# Mutating an antibody Fv against a Bacteroidota HMA domain-containing protein

Target, an HMA domain-containing protein from Bacteroidota: MTPIIEIFQTNVDSESIAQTILTEINNLFPELVVNFDLEDCDRILRLVTPSYDFVPKVSAILVDSGYQCEVLPDDISY

Starting Fv (VH and VL, each numbered sequentially): VH: QVQLQESGPGLVKPSETLSLTCSISGVSISDLDWSWIRQSPGKGLEWIGYIFSGGSAFYNPSLKSRLTISVDTSKNQFSLKITSVTAADTAVYYCASDPLSTRKMTEYWGQGTPVTVSS VL: EIVLTQSPATLSVSPGGRASLSCRASQSIKRFLSWYQQKPGQAPRLVIYGASNRATDISPRFSGSRSGTDFNLTISRMQSGDFAVYFCQQSFSLPYTFGQGTKLEIK

Modelled complex:
Amino acid sequence: MTPIIEIFQTNVDSESIAQTILTEINNLFPELVVNFDLEDCDRILRLVTPSYDFVPKVSAILVDSGYQCEVLPDDISY
Amino acid sequence: QVQLQESGPGLVKPSETLSLTCSISGVSISDLDWSWIRQSPGKGLEWIGYIFSGGSAFYNPSLKSRLTISVDTSKNQFSLKITSVTAADTAVYYCASDPLSTRKMTEYWGQGTPVTVSS
Amino acid sequence: EIVLTQSPATLSVSPGGRASLSCRASQSIKRFLSWYQQKPGQAPRLVIYGASNRATDISPRFSGSRSGTDFNLTISRMQSGDFAVYFCQQSFSLPYTFGQGTKLEIK
């Protein structure tokens, strides 16, 4: 099965907060690959996952920590 | 600074195993995620696979049954094996930092190493 | 898998001129398209990421844009170091895929 990429918009704006979140996700779900792009206007979190089942679990980690995390809509341009 | 260097035999016989190593200096292999990419006149640039420093690997489905990518943290190296090679595997092979793991303003690439599959 | 179609295959431009290179995706990849420059004997070098963001140390003469699934790279005031092969690459869906390249050569 080809892995799935899911892309979230977030309001994470600090490298230290981003690293804390990435560490938590990697500790709970070591099979996932996660990265932030904080220079993107949407503060992108990119998730590589073997299953869509992990999508709500990852978003819940951010939401439970007080951050927004929603699937990036397709029609954002430039 | 950060340097990546591919190494391995430049000539491999058909049906044998292509084996390459990427040696990394200037950064810990644990700090980033890594990819293998190859380039051939017939297929251009082709992403082969990706390895996360935690041990998860993702492979291009077109090659997945023949691929192994692994990490040796103690040597700060990661490797590529492709079994049962044919002439279609003739290419320049690059190791690189994976775009998912770095801020996209900077990527690190090796020089590339040519591999020919020929009798 | 997502196919990226680049055009033209070869583009001839005089030094000081302006180049416009096209990349079209077979389906939506949102803005997750990169442009790479490759000179003979060298690895590809990232020029543009996220459709329009310049990579580190890339001249403002390089500009990227997106309209739907159509992406463009524009290079103004062409200098000798800009003549190379350019590839687009999508990072929206695995496997990552590259376009076949546009060779930008001196006229």

All structures, and all calls on whether binding rose, fell or held, came from computation rather than measurement.

## Variant 1

With VH D33→P, F58→W, L100→F and S101→E, the Fv's predicted hold on the target loosened. These mutations spanned all three VH CDRs, trading one acid for another elsewhere and enlarging two hydrophobic side chains. Neither the starting Fv nor the variant could be placed reliably on the target, so no contact explained the drop. The starting Fv remained the parent.

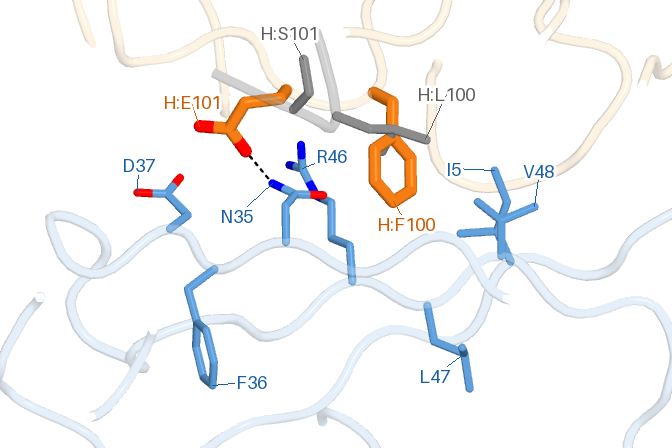
VH L100→F and S101→E with target N35, D37 and R46; in the close-ups, old side chains are gray, new ones orange and target residues blue. Each close-up shows one of several predicted models, with close polar atoms joined by dashes; some don't hold up in repeat predictions, and the text doesn't count them.

## Variant 2

VH F58→K, compared with the parent, came out worse in predicted binding. It replaced an aromatic ring in CDR-H2 with a flexible cation. The ring may have been useful, but the binding mode was too uncertain to say how.

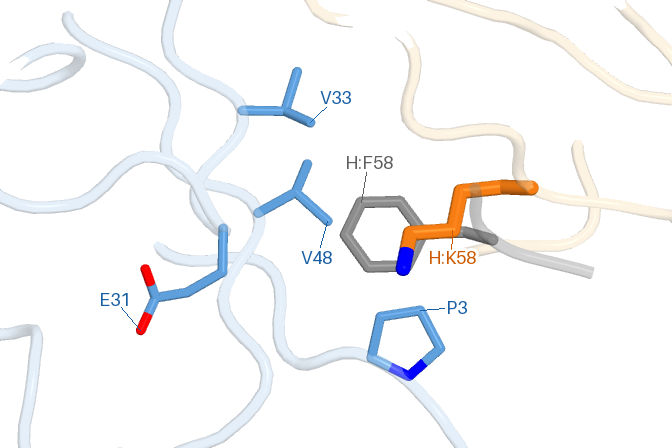
VH F58→K with target P3, E31, V33 and V48.

## Variant 3

The mutant carrying VH L100→I with VL S28→T and Y49→V was expected to bind less avidly than the parent. All three new side chains were β-branched, and the last removed a framework aromatic. With no trustworthy model of the complex, the cause stayed open.

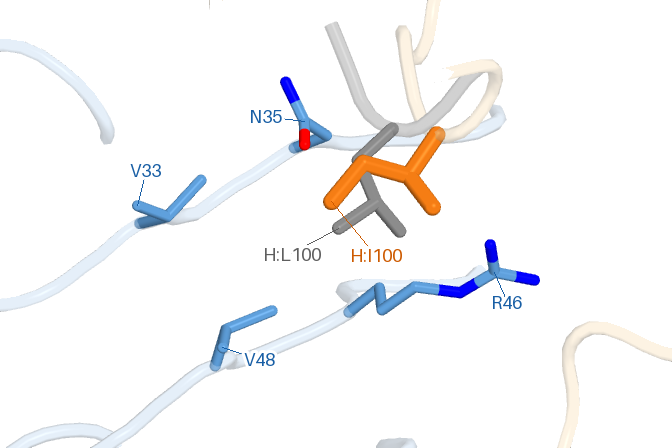
VH L100→I with target V33, N35, R46 and V48.

## Variant 4

With VH F58→I and VL R31→N, Y49→R and S91→W introduced, computed affinity fell. The set removed two rings, added one in CDR-L3 and moved a positive charge from CDR-L1 to the framework. The docking again remained unresolved.

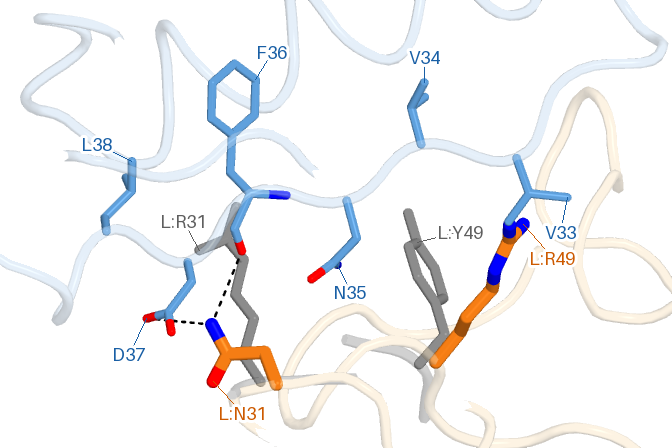
VL R31→N and Y49→R with target N35, F36, D37 and L38, the parent overlaid on the variant's pose.

## Variant 5

As for VH F52→W with VL S28→Y, R31→K and Y49→F, modelled binding got worse. Apart from the bulky tyrosine in CDR-L1, these were fairly conservative swaps. They produced no dependable interface from which to read a reason.

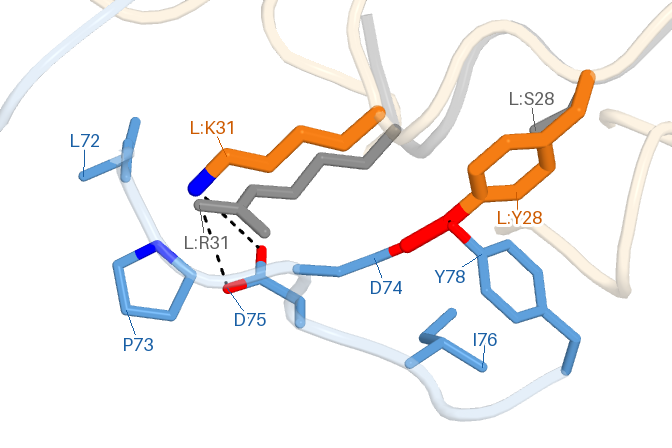
VL R31→K and S28→Y with target L72, D74, D75 and I76, the parent overlaid on the variant's pose.

## Variant 6

When VL F32→L was introduced into the parent, predicted binding was weakened. This CDR-L1 position stayed hydrophobic but lost its flat ring. That suggested a preference for the aromatic, though there was no firm pose to support it.

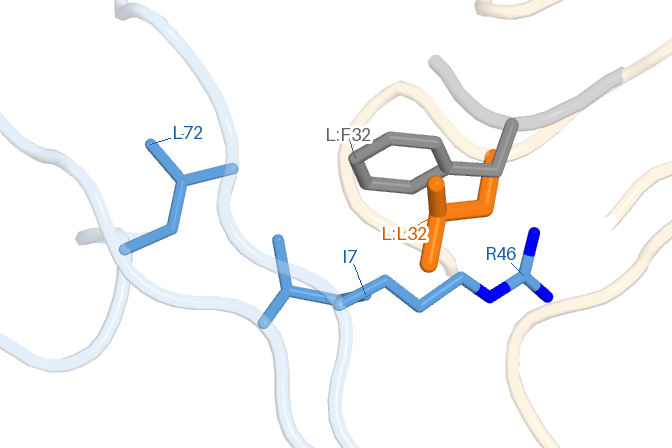
VL F32→L with target I7, R46 and L72.

## Variant 7

With VL R31→N alone, the modelled grip on the target slackened. Removing a positive charge from CDR-L1 could plausibly hurt against such an acidic target, but this was an inference from sequence, since the Fv's placement was still uncertain.

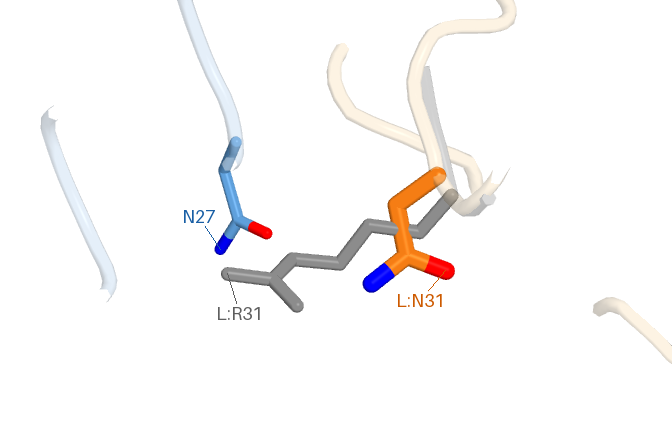
VL R31→N with target N27, the parent overlaid on the variant's pose.

## Variant 8

VH D33→Q, F52→Y, S101→I and R103→T together scored below the parent for predicted binding. They removed an acid from CDR-H1, added a hydroxyl to CDR-H2 and made CDR-H3 less polar. No credible complex emerged, and their effects could not be separated. Nothing had been carried forward so far.

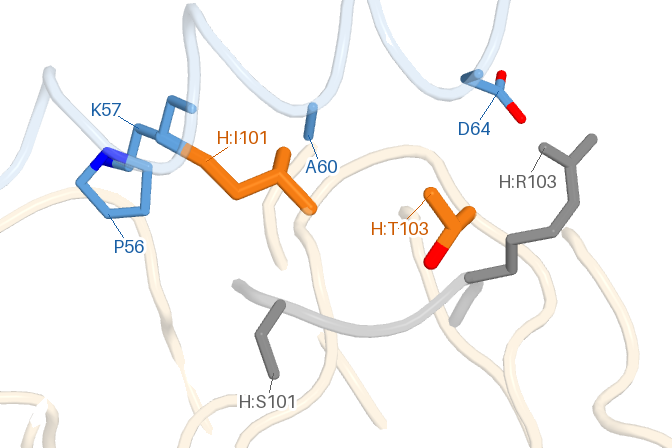
VH S101→I and R103→T with target P56, K57, A60 and D64, the parent overlaid on the variant's pose.

## Variant 9

The VL N53→R mutant was predicted to bind more avidly than the parent. Where the asparagine version had no settled pose, the new CDR-L2 arginine formed salt bridges with target D37 and D40 and lay against D40.

Target residues 37 to 42 are rich in carboxylates, which suit a long, positively charged side chain. That pairing probably helped fix the Fv in one orientation. This variant became the parent.

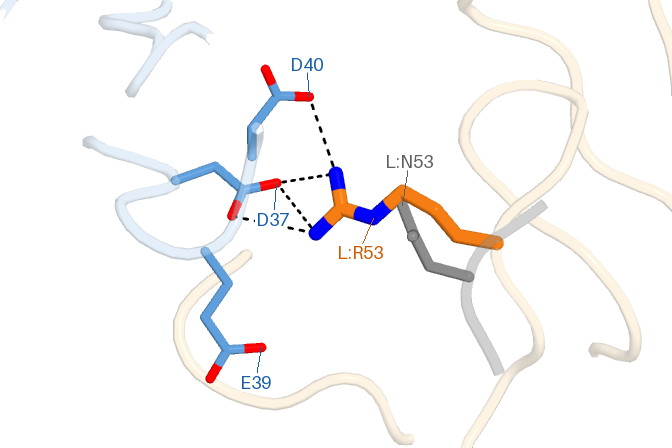
VL N53→R with target D37, E39 and D40.

## Variant 10

With VH L100→W introduced, predicted affinity rose. The CDR-H3 leucine had made a hydrogen bond from its backbone to target N35 and rested against R46. Tryptophan kept both and extended its packing to target N35, D37 and I44. VH M105 also picked up target D37, while VL F92 lost touch with target I7.

The broad indole likely covered this exposed strand surface more fully than leucine could. Phenylalanine and isoleucine had been tried here only alongside other mutations and without a reliable pose, so they made poor comparisons. W100 was carried forward.

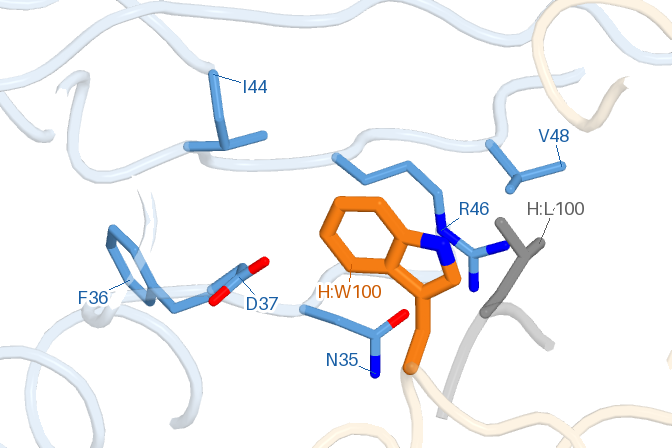
VH L100→W with target N35, D37, I44 and R46.

## Variant 11

Turning to VH F52→Y and M105→R with VL K30→R and S93→G, computed binding got better. In CDR-H2, F52 had sat against target V33 and V48. Tyrosine kept V33, left V48, packed against N26 and hydrogen-bonded to N26 and the V34 backbone. In CDR-H3, position 105 traded packing on target D37 for packing and a salt bridge with E39.

In CDR-L1, K30 had lain along target L72 and D74 and hydrogen-bonded to the L72 backbone. Arginine kept that bond, packed against I7 and D74, and added a salt bridge to D74. VL position 93, in CDR-L3, only grazed target I5 either way.

The pose also shifted. VH D33, Y50 and S56 gained contacts with target N35, V33 and the P30 backbone, respectively. The salt bridge from VH D98 to target R46 was lost, as was packing of VH W100 on D37 and VL F32 on L72. Better charge pairing was a plausible reason for the gain, but no mutation could be credited alone. All four were kept.

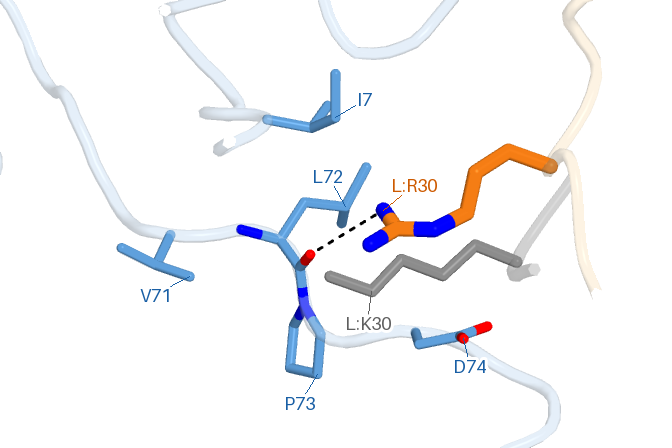
VL K30→R with target I7, L72, P73 and D74.

## Variant 12

When VH D33→E, Y52→V and S56→G and VL R30→M were introduced into the parent, predicted binding was greatly weakened. VH E33 still hydrogen-bonded to target N35. VH V52, however, retained only the packing on target V33, and G56 gave up the bond to the P30 backbone.

VL M30 lay against target L72 and D74, but without arginine's hydrogen bond, salt bridge or contact with I7. VL S28 also lost target I76. Stripping polar contacts from both chains probably accounted for the fall, and the parent stayed.

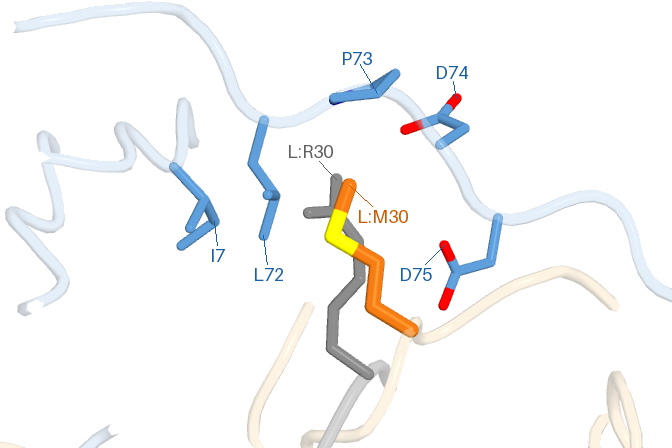
VL R30→M with target I7, L72, D74 and D75.

## Variant 13

With VH D33→Q, the predicted hold on the target tightened. Both aspartate and glutamine at this CDR-H1 position hydrogen-bonded to target N35. Meanwhile VH S56 lost its bond to the target P30 backbone and VH W100 lost target I44, so the contacts did not explain the gain.

Shedding a negative charge near an acidic target may have helped. The same mutation had been part of variant 8, a reminder that a group's result says little about each member. Q33 joined the parent.

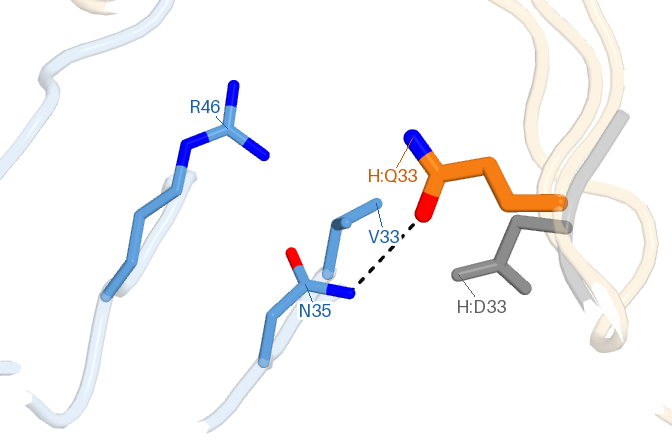
VH D33→Q with target V33, N35 and R46.

## Variant 14

VH A57→T and R103→Y with VL S91→Y, set against the parent, improved modelled binding. In CDR-H3, R103 had made no lasting contact. Tyrosine nestled among target E15, A18 and L22 on the helix, plus F36 and L38. It hydrogen-bonded to Q19, including its backbone, and made a backbone-to-backbone bond with L38. A ring with a polar tip suits such a partly greasy site.

VH position 57 in CDR-H2 made no persistent contact before or after, and VL position 91 in CDR-L3 lost its faint touch on target R46. VH Y52 switched from target N26 to a hydrogen bond with R46, W100 regained I44, K104 met E39, and Q33 let go of N35. Y103 looked the likeliest contributor, though it was not tested alone. All three mutations were carried forward.

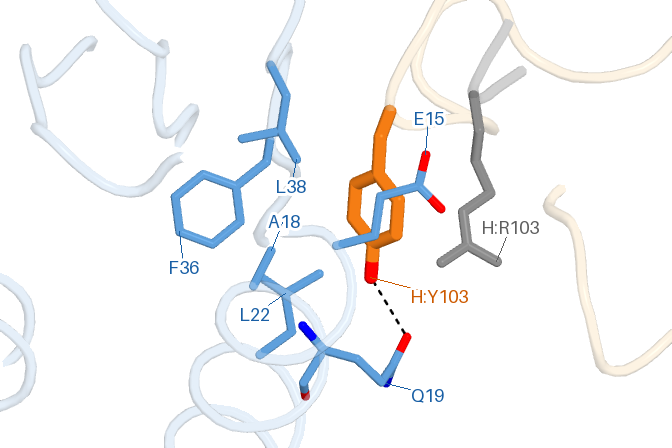
VH R103→Y with target E15, A18, Q19, L22, F36 and L38.

## Variant 15

The mutant combining VH F58→Y and Y103→K with VL R31→P was expected to bind far less avidly than the parent. VH position 58 packed against target P3 with either ring. VH K103 lost everything the tyrosine had touched, echoing the idle arginine before it. VL P31 forfeited R31's salt bridges with target D40 and D42.

VH Q33 regained target N35, VH R105 replaced K104 against E39, and VL R53 paired with D40. These gains apparently could not offset losses at both 103 and 31, whose shares remained unknown. The parent was retained.

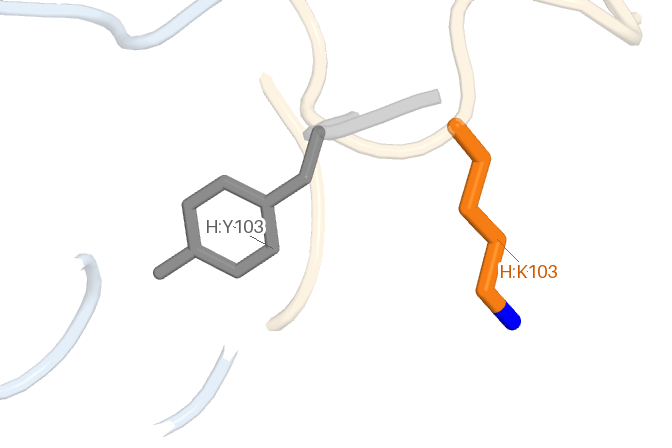
VH Y103→K, with the parent overlaid on the variant's pose.

## Variant 16

With VH W100→D introduced, computed affinity fell steeply. Tryptophan had covered target N35, I44 and R46 while its backbone bonded to N35. With aspartate, the complex could no longer be modelled with confidence.

An acid might seem a good partner for target R46, but it offered little packing surface and would have sat near target D37. Together with variant 10, this suggested that the site favored nonpolar bulk. W100 stayed.

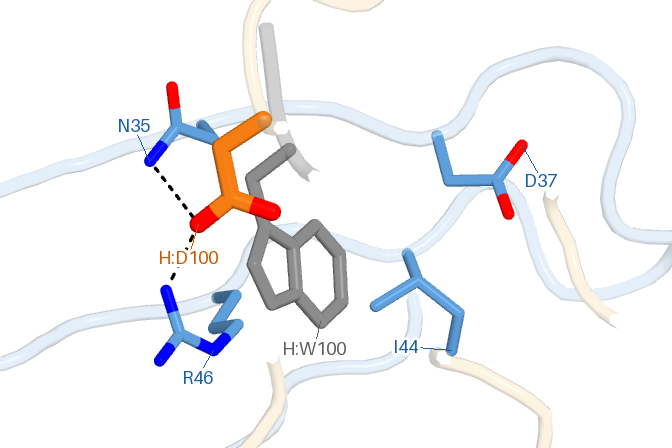
VH W100→D with target N35, D37, I44 and R46.

## Variant 17

When it came to VL R30→E, predicted binding got much worse. Arginine had hydrogen-bonded to the target L72 backbone and packed against D74. Glutamate touched L72 but could not donate that bond, and it put a negative charge beside D74.

Across the interface, VH Y103 lost its contact with target A18 and hydrogen bonds to Q19 and L38. Local repulsion may therefore have disturbed the whole fit. The mutation was dropped.

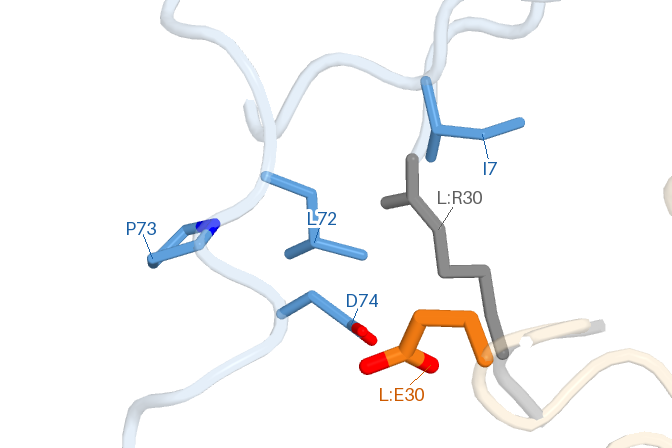
VL R30→E with target I7, L72, P73 and D74.

## The best design and what the target wants

Variant 14 was the best overall, with a confidently modelled interface and far better predicted binding than the start. It carried VH D33→Q, F52→Y, A57→T, L100→W, R103→Y and M105→R, with VL K30→R, N53→R, S91→Y and S93→G.

Final Fv: VH: QVQLQESGPGLVKPSETLSLTCSISGVSISDLQWSWIRQSPGKGLEWIGYIYSGGSTFYNPSLKSRLTISVDTSKNQFSLKITSVTAADTAVYYCASDPWSTYKRTEYWGQGTPVTVSS VL: EIVLTQSPATLSVSPGGRASLSCRASQSIRRFLSWYQQKPGQAPRLVIYGASRRATDISPRFSGSRSGTDFNLTISRMQSGDFAVYFCQQYFGLPYTFGQGTKLEIK

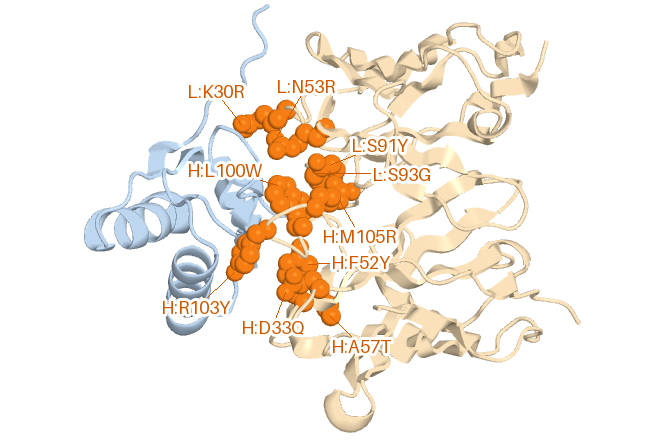
The whole final complex, with the target pale blue, the Fv pale orange and side chains that differ from the start as orange spheres.

The predictions favored aromatics on the target's strands and neighboring helix. VH W100, over target N35, I44 and R46, had the clearest support from single mutations. VH Y103, between the helix and target F36 and L38, and VH Y52, at target V33, N35 and R46, were tested only in groups. VH F58 and VL F32, F92 and L94 supplied hydrophobic cover across target P3, I5, I7, I44 and V48, while VL Y96 hydrogen-bonded to R46.

They also favored positive side chains and hydrogen-bond donors facing the acidic loops. In the final model, VL R53 paired with target E39, which VL Y49 and VH K104 and R105 also contacted. VL R31 bridged target D40 and D42. VL S28, R30 and R66 engaged the tail from target L72 to D75. At VH 33, neutral glutamine was preferred to aspartate.

The clearest things to avoid, by these predictions, were acids at VH 100 or VL 30 and loss of the arginine at VL 31. Shrinking VH Y52 also looked risky. Positive charge was not useful everywhere, since neither arginine nor lysine at VH 103 engaged the site that tyrosine filled.